The target is a VRR-NUC domain-containing protein: MRESVIEKKVTEYAKEQGWLSYKWSSPNSRGVPDRLYFKRCLVVVVEFKATNKKPSKLQKEIHKKLNEQGFLVHVIDSIETGKQLFTR

The starting binder is a nanobody, numbered sequentially rather than by an antibody scheme: QVQLVESGGALVQPGGSLRLSCAASGFTSRIFEMRWYRQAPGKEREWVAAIITSGGDGTYEDSVKGRFTISRDDARNTVYLQMNSLKPEDTAVYYCAAATRAASTLAKYEEGLDHWGQGTQVTVSS

Modelled complex:
Amino acid sequence: MRESVIEKKVTEYAKEQGWLSYKWSSPNSRGVPDRLYFKRCLVVVVEFKATNKKPSKLQKEIHKKLNEQGFLVHVIDSIETGKQLFTR
Amino acid sequence: QVQLVESGGALVQPGGSLRLSCAASGFTSRIFEMRWYRQAPGKEREWVAAIITSGGDGTYEDSVKGRFTISRDDARNTVYLQMNSLKPEDTAVYYCAAATRAASTLAKYEEGLDHWGQGTQVTVSS
Repeated sequence: MRESVIEKKVTEYAKEQGWLSYKWSSPNSRGVPDRLYFKRCLVVVVEFKATNKKPSKLQKEIHKKLNEQGFLVHVIDSIETGKQLFTR
Repeated sequence: QVQLVESGGALVQPGGSLRLSCAASGFTSRIFEMRWYRQAPGKEREWVAAIITSGGDGTYEDSVKGRFTISRDDARNTVYLQMNSLKPEDTAVYYCAAATRAASTLAKYEEGLDHWGQGTQVTVSS
């Protein structure tokens, strides 16, 4: 399944569950995660991938930098797993 | 029966090392992340380290960076905390926690952690 389909379906579900979501874009910095999700003091950072695909080397480097600053990044490659992440 | 069980706590001298383990069992939902917290006598529980179960280097509270390493054995559904260069201020009960749904990306906040272990005592004393 394509990354864009997984991202769309998971984000639609997350919004139904009360999450605010925005796509993360950084024009001068490649490899940032795809989306941020917000609900009641929670901030969730997600990298979407097509089924069975893994983050690129550049994306992994950015995830490492975010981890070093205290931020965790979820990698989601299925609709079911993505929906579980945002289920109540 | 969902369970997190910590082990490996002990009495050690300053400068010593310990490796804590947290074994997860009975989970029917995916565990998205596992974290270590600690609580010293008379103090509030504080965050130590966190890791996403899909991999990565983990993240750490400033006072333990460079001394502690969190890691995961996916095959055994177990997370570890390697604790080096231990100091008396590291003395605490260490707790493992898990999230089966979204928790705060700022790992120091406990919001969203839905399972906790019983703790293991670490004592650093000369």

The structures and binding outcomes here are all predictions, with no experimental measurements behind them.

## Variant 1: L106H

What does L106H do in the binder's CDR3 loop?

Prediction: It is expected to enhance affinity greatly. Leucine touches only target Phe71. Histidine keeps that contact, reaches target Gly70 and hydrogen-bonds to the backbone of Gln69, so a flat, polar ring seems to suit this loop. Elsewhere, binder Glu33 gains a hydrogen bond to target His74. This variant becomes the template.

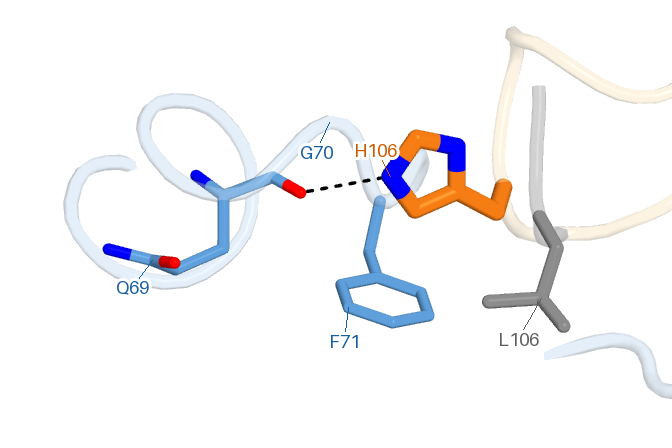
L106H beside target Gln69, Gly70 and Phe71, with the old side chain gray, the new one orange and target residues blue. Dashes in these pictures mark polar contacts in a single prediction; some don't hold up in repeat predictions, and the text doesn't count them.

## Variant 2: E33D and G58T

How does the template respond to E33D in CDR1 and G58T in CDR2?

Prediction: The pair is predicted to stabilize the complex. The shorter Asp33 still meets target Leu72 but loses His74, while position 58 only grazes target Asn67, as before. Binder Thr105 gains contact with target Val45, though these shifts do not clearly explain the improvement. Both edits join the template.

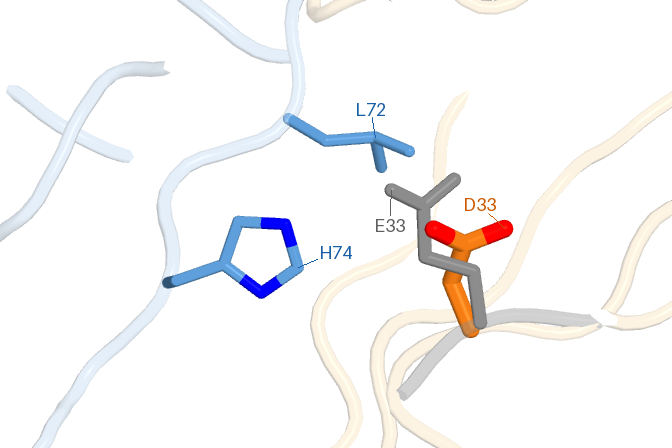
E33D near target Leu72 and His74.

## Variant 3: H106T and A107N

What about the neighboring CDR3 edits H106T and A107N?

Prediction: They are expected to reduce affinity sharply. In the template, His106 bonds to target Gln69, and Ala107 pairs backbone to backbone with target Gly70. The variant cannot be placed reliably on the target, so its contacts are unknown. Neither edit is kept.

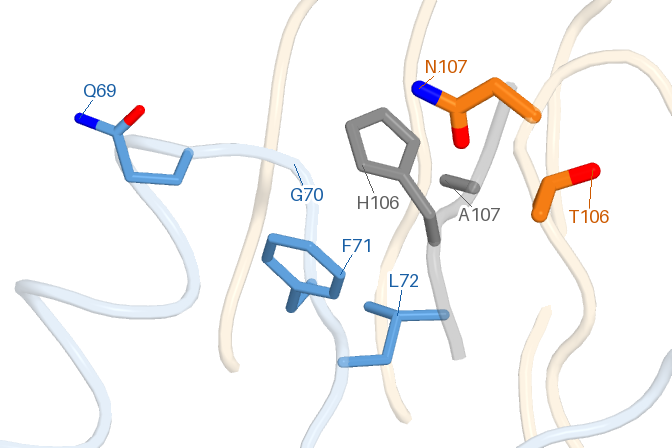
H106T and A107N laid onto the template's pose, with target Gln69 through Leu72.

## Variant 4: R30M and T105D

What follows from R30M in CDR1 with T105D in CDR3?

Prediction: This combination is predicted to destabilize the complex severely. Met30 still touches target Thr81 but loses the backbone hydrogen bond to Gln84. Asp105 keeps threonine's backbone pairing with target Val43 and Leu72 and adds hydrogen bonds to Val45 and His74. However, burying a charge among the target's valines may cost more than those bonds repay. The template stands.

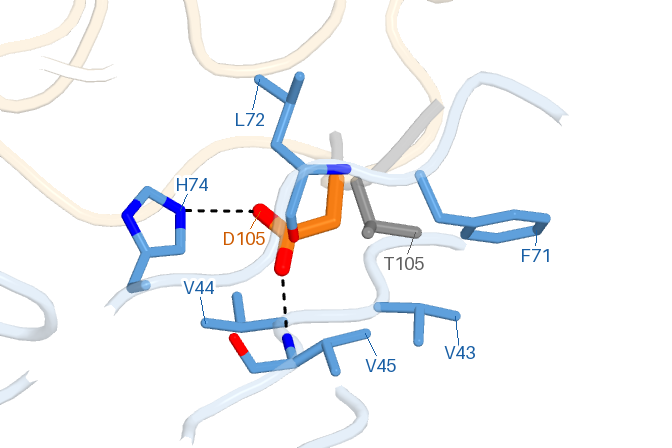
T105D among target Val43, Val44, Val45, Phe71, Leu72 and His74.

## Variant 5: T59Y

How does an aromatic ring fare in CDR2, with T59Y?

Prediction: It is expected to reduce affinity substantially. Threonine hydrogen-bonds to the backbone of target Asn67 and touches Gly70. Tyrosine bonds to Asn67's side chain instead and reaches target Phe71 and Leu72, while binder Ala50 loses Leu72. The ring may displace its neighbors. Thr59 stays.

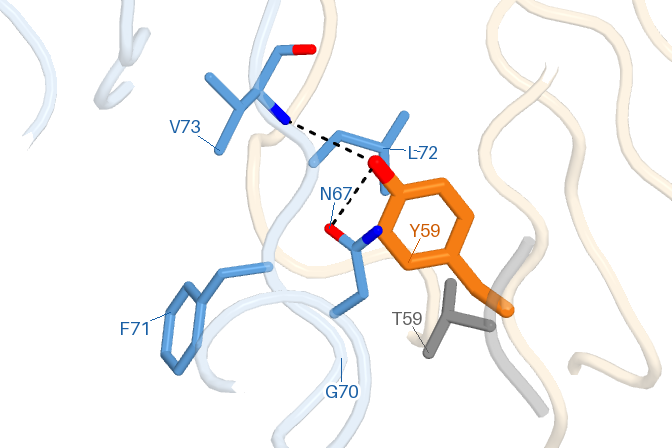
T59Y with target Asn67 and Gly70 through Val73.

## Variant 6: A103W

What happens when A103W adds bulk to CDR3?

Prediction: Tryptophan is predicted to destabilize the complex greatly. Alanine only brushes the target strand from Leu42 to Val44, and the variant has no dependable binding arrangement. There may be too little room for tryptophan, and the template keeps alanine.

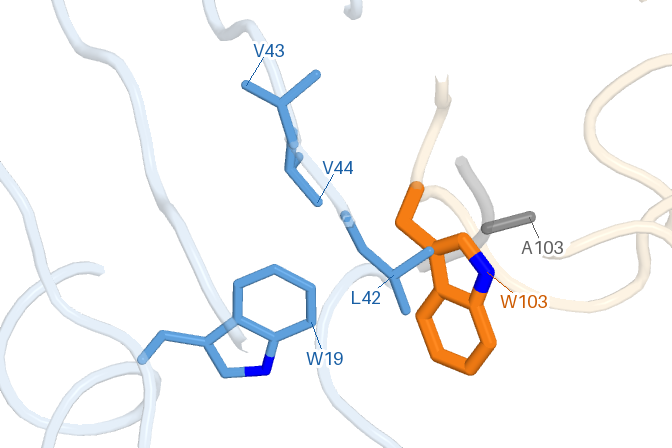
A103W near target Trp19, Leu42, Val43 and Val44.

## Variant 7: I52R and E111I

What if I52R adds a charge to CDR2 while E111I removes one from CDR3?

Prediction: Together they are expected to reduce affinity steeply. Ile52 rests against target Leu72, Val73 and His74, whereas arginine keeps Leu72, bonds to the Val73 backbone and loses His74. Ile111 retains target Leu42 but loses Cys41, and binder Ser54 lets go of target Val75. Either edit could be responsible, and both are dropped.

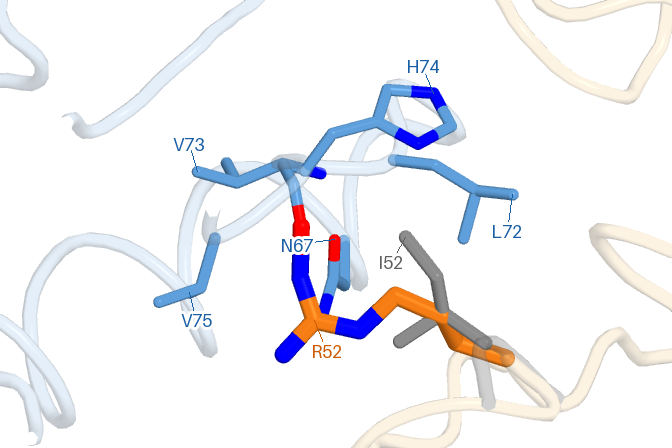
I52R beside target Asn67 and Leu72 through Val75.

## Variant 8: S54L and H106R

Where do S54L in CDR2 and H106R in CDR3 lead?

Prediction: They are predicted to destabilize the complex strongly. Leu54 lacks serine's hydroxyl and loses its hydrogen bond to the backbone of target Val75. Arg106 keeps target Phe71 but gives up Gly70 and the bond to Gln69. The missing hydrogen bonds are a plausible cause. The template is unchanged.

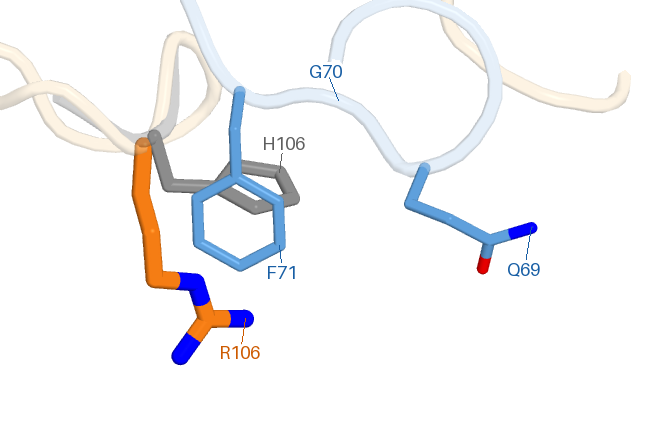
H106R beside target Gln69, Gly70 and Phe71.

## Variant 9: T105F and H106F

How do adjacent phenylalanines, T105F and H106F, affect CDR3?

Prediction: The pair is expected to reduce affinity greatly. Phe105 preserves the backbone pairing and adds side-chain contact with target Leu72, which binder Asp33 loses. Phe106 touches only target Phe71, and its ring cannot make histidine's hydrogen bond. Extra hydrophobic surface apparently does not compensate, and neither edit carries forward.

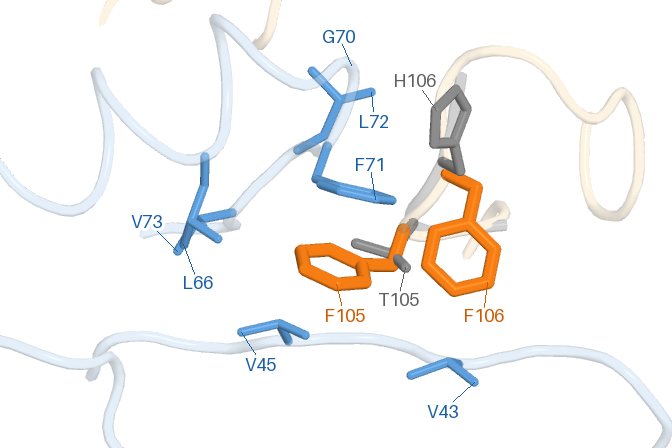
T105F and H106F near target Val43, Val45, Gly70, Phe71 and Leu72.

## Variant 10: G112I

What does G112I do farther along CDR3?

Prediction: This edit is predicted to destabilize the complex severely. Glycine scarcely meets target Leu42, and no reliable placement emerges with isoleucine. Contacts explain little here, although the loop may need glycine's backbone flexibility. Gly112 remains.

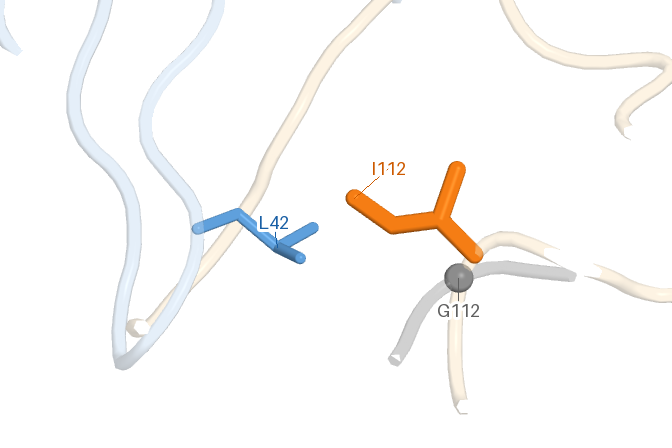
G112I laid onto the template's pose, near target Leu42.

## Variant 11: D33Y and A102H

What comes of D33Y in CDR1 plus A102H in CDR3?

Prediction: These edits are expected to reduce affinity sharply. Asp33 touches target Leu72, while Ala102 nestles against target Trp19 and Leu85 and bonds to the latter's backbone. The variant's contacts are uncertain, but either ring might crowd its site. The template stands.

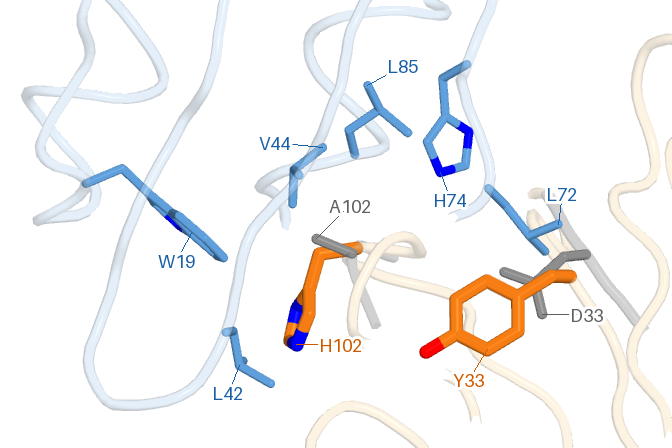
A102H and D33Y with target Trp19, Leu72, His74 and Leu85.

## Variant 12: T59Y and A102W

Does T59Y behave differently alongside the CDR3 edit A102W?

Prediction: This pair is also predicted to destabilize the complex greatly. Without a trustworthy structure, the fate of the template's bonds to target Asn67 and Leu85 is unknown. T59Y is unfavorable alone, so tryptophan's share cannot be judged. Both edits are set aside.

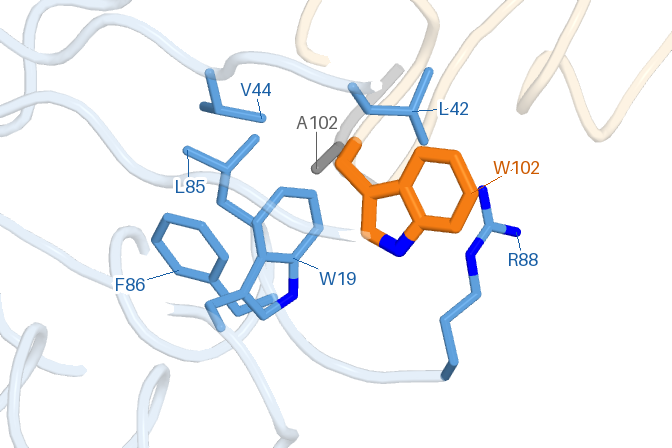
A102W near target Trp19, Leu42, Val44, Leu85, Phe86 and Arg88.

## Variant 13: R30F and T105A

What results from R30F in CDR1 with T105A in CDR3?

Prediction: The combination is expected to enhance affinity. Phe30 keeps arginine's contact with target Thr81 and its backbone bond to Gln84. Ala105 sheds threonine's side-chain contacts but still pairs with the backbone of target Val43 and Leu72, suggesting that this pairing matters more. No new contact explains the gain, and neither edit can be credited alone. Both enter the template.

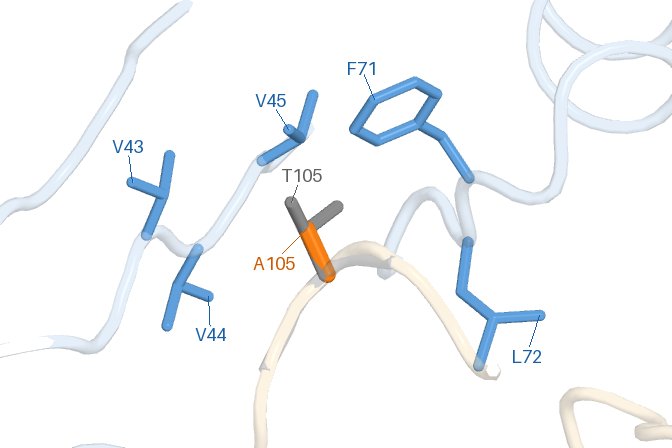
T105A among target Val43, Val44, Val45, Phe71 and Leu72.

## Variant 14: S29L

How does the new template take S29L in CDR1?

Prediction: Leucine is predicted to destabilize the complex strongly. Serine only skims target Gln84, yet the variant has no convincing fit to the target. Direct contacts do not account for this. Ser29 stays.

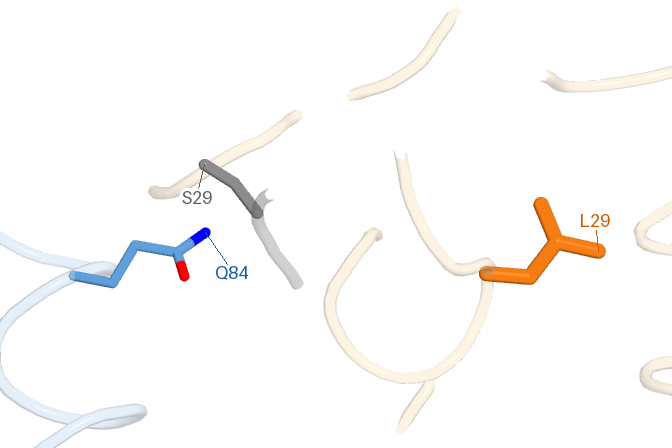
S29L laid onto the template's pose, near target Gln84.

## Variant 15: S29M

What about an unbranched side chain there, with S29M?

Prediction: Methionine too is expected to reduce affinity greatly. Again, serine's faint contact with target Gln84 gives way to an uncertain structure. Perhaps a small, polar residue helps shape CDR1. The template keeps serine.

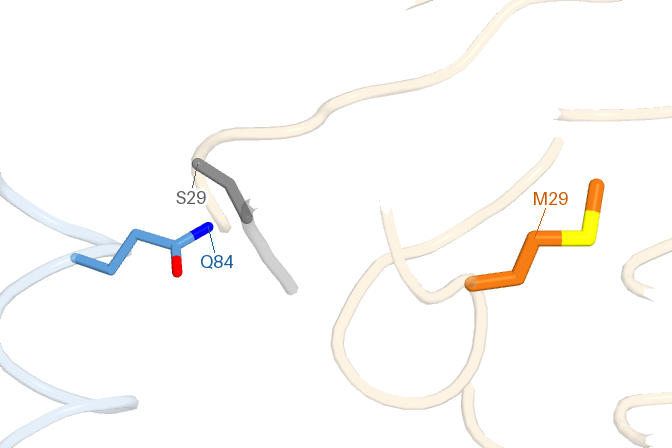
S29M laid onto the template's pose, near target Gln84.

## Variant 16: S54L and A102P

What happens when S54L in CDR2 accompanies A102P in CDR3?

Prediction: They are predicted to destabilize the complex severely. Leu54 again forfeits the bond to target Val75. Pro102 keeps target Trp19 and Leu85 and adds Phe86, but proline has no backbone NH, and the bond to Leu85 disappears. The lost bonds probably outweigh the added contact. Neither edit is kept.

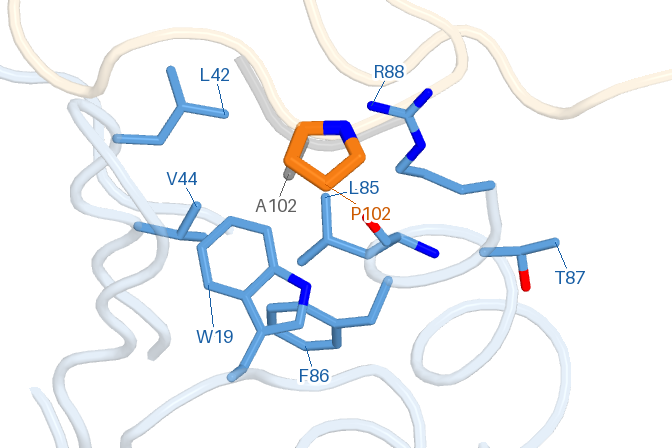
A102P near target Trp19, Leu42, Val44 and Leu85 through Arg88.

## What this target wants

The best design carries R30F, E33D, G58T, T105A and L106H, which together are expected to enhance affinity greatly over the start: QVQLVESGGALVQPGGSLRLSCAASGFTSFIFDMRWYRQAPGKEREWVAAIITSGGDTTYEDSVKGRFTISRDDARNTVYLQMNSLKPEDTAVYYCAAATRAASAHAKYEEGLDHWGQGTQVTVSS

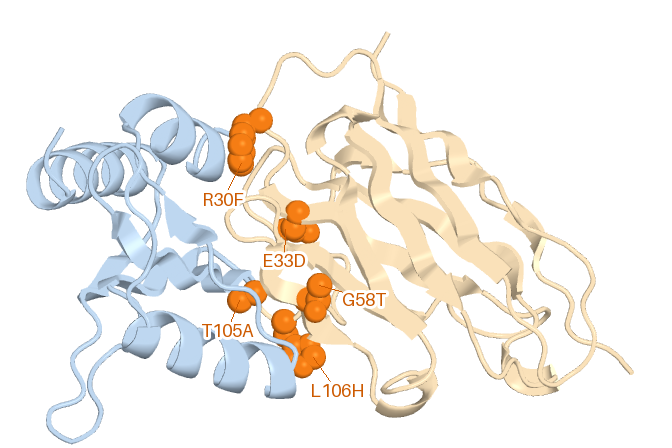
The final complex, with the target pale blue, the binder pale orange and side chains that differ from the start as orange spheres.

The predictions favor a binder that hydrogen-bonds to the target's backbone. In CDR3, that means small residues: binder Ala102 pairs with target Leu85, Ala105 with Val43 and Leu72, and Ala107 with Gly70. The clearest side-chain preference is histidine at binder position 106, which meets target Phe71 while bonding to Gln69.

In CDR2, they favor the short hydroxyl side chains of Ser54 and Thr59, facing target Val75 and Asn67. Hydrophobic contact comes from binder Ile52 against target Leu72 and His74, and from binder Phe30 and Phe32 against the target helix around Thr81.

They disfavor bulky replacements at binder positions 29, 59, 103 and 112. Less certainly, because the evidence comes from paired edits, they also argue against rings at 102, charge or bulk at 105, and replacing Ile52, Ser54 or His106.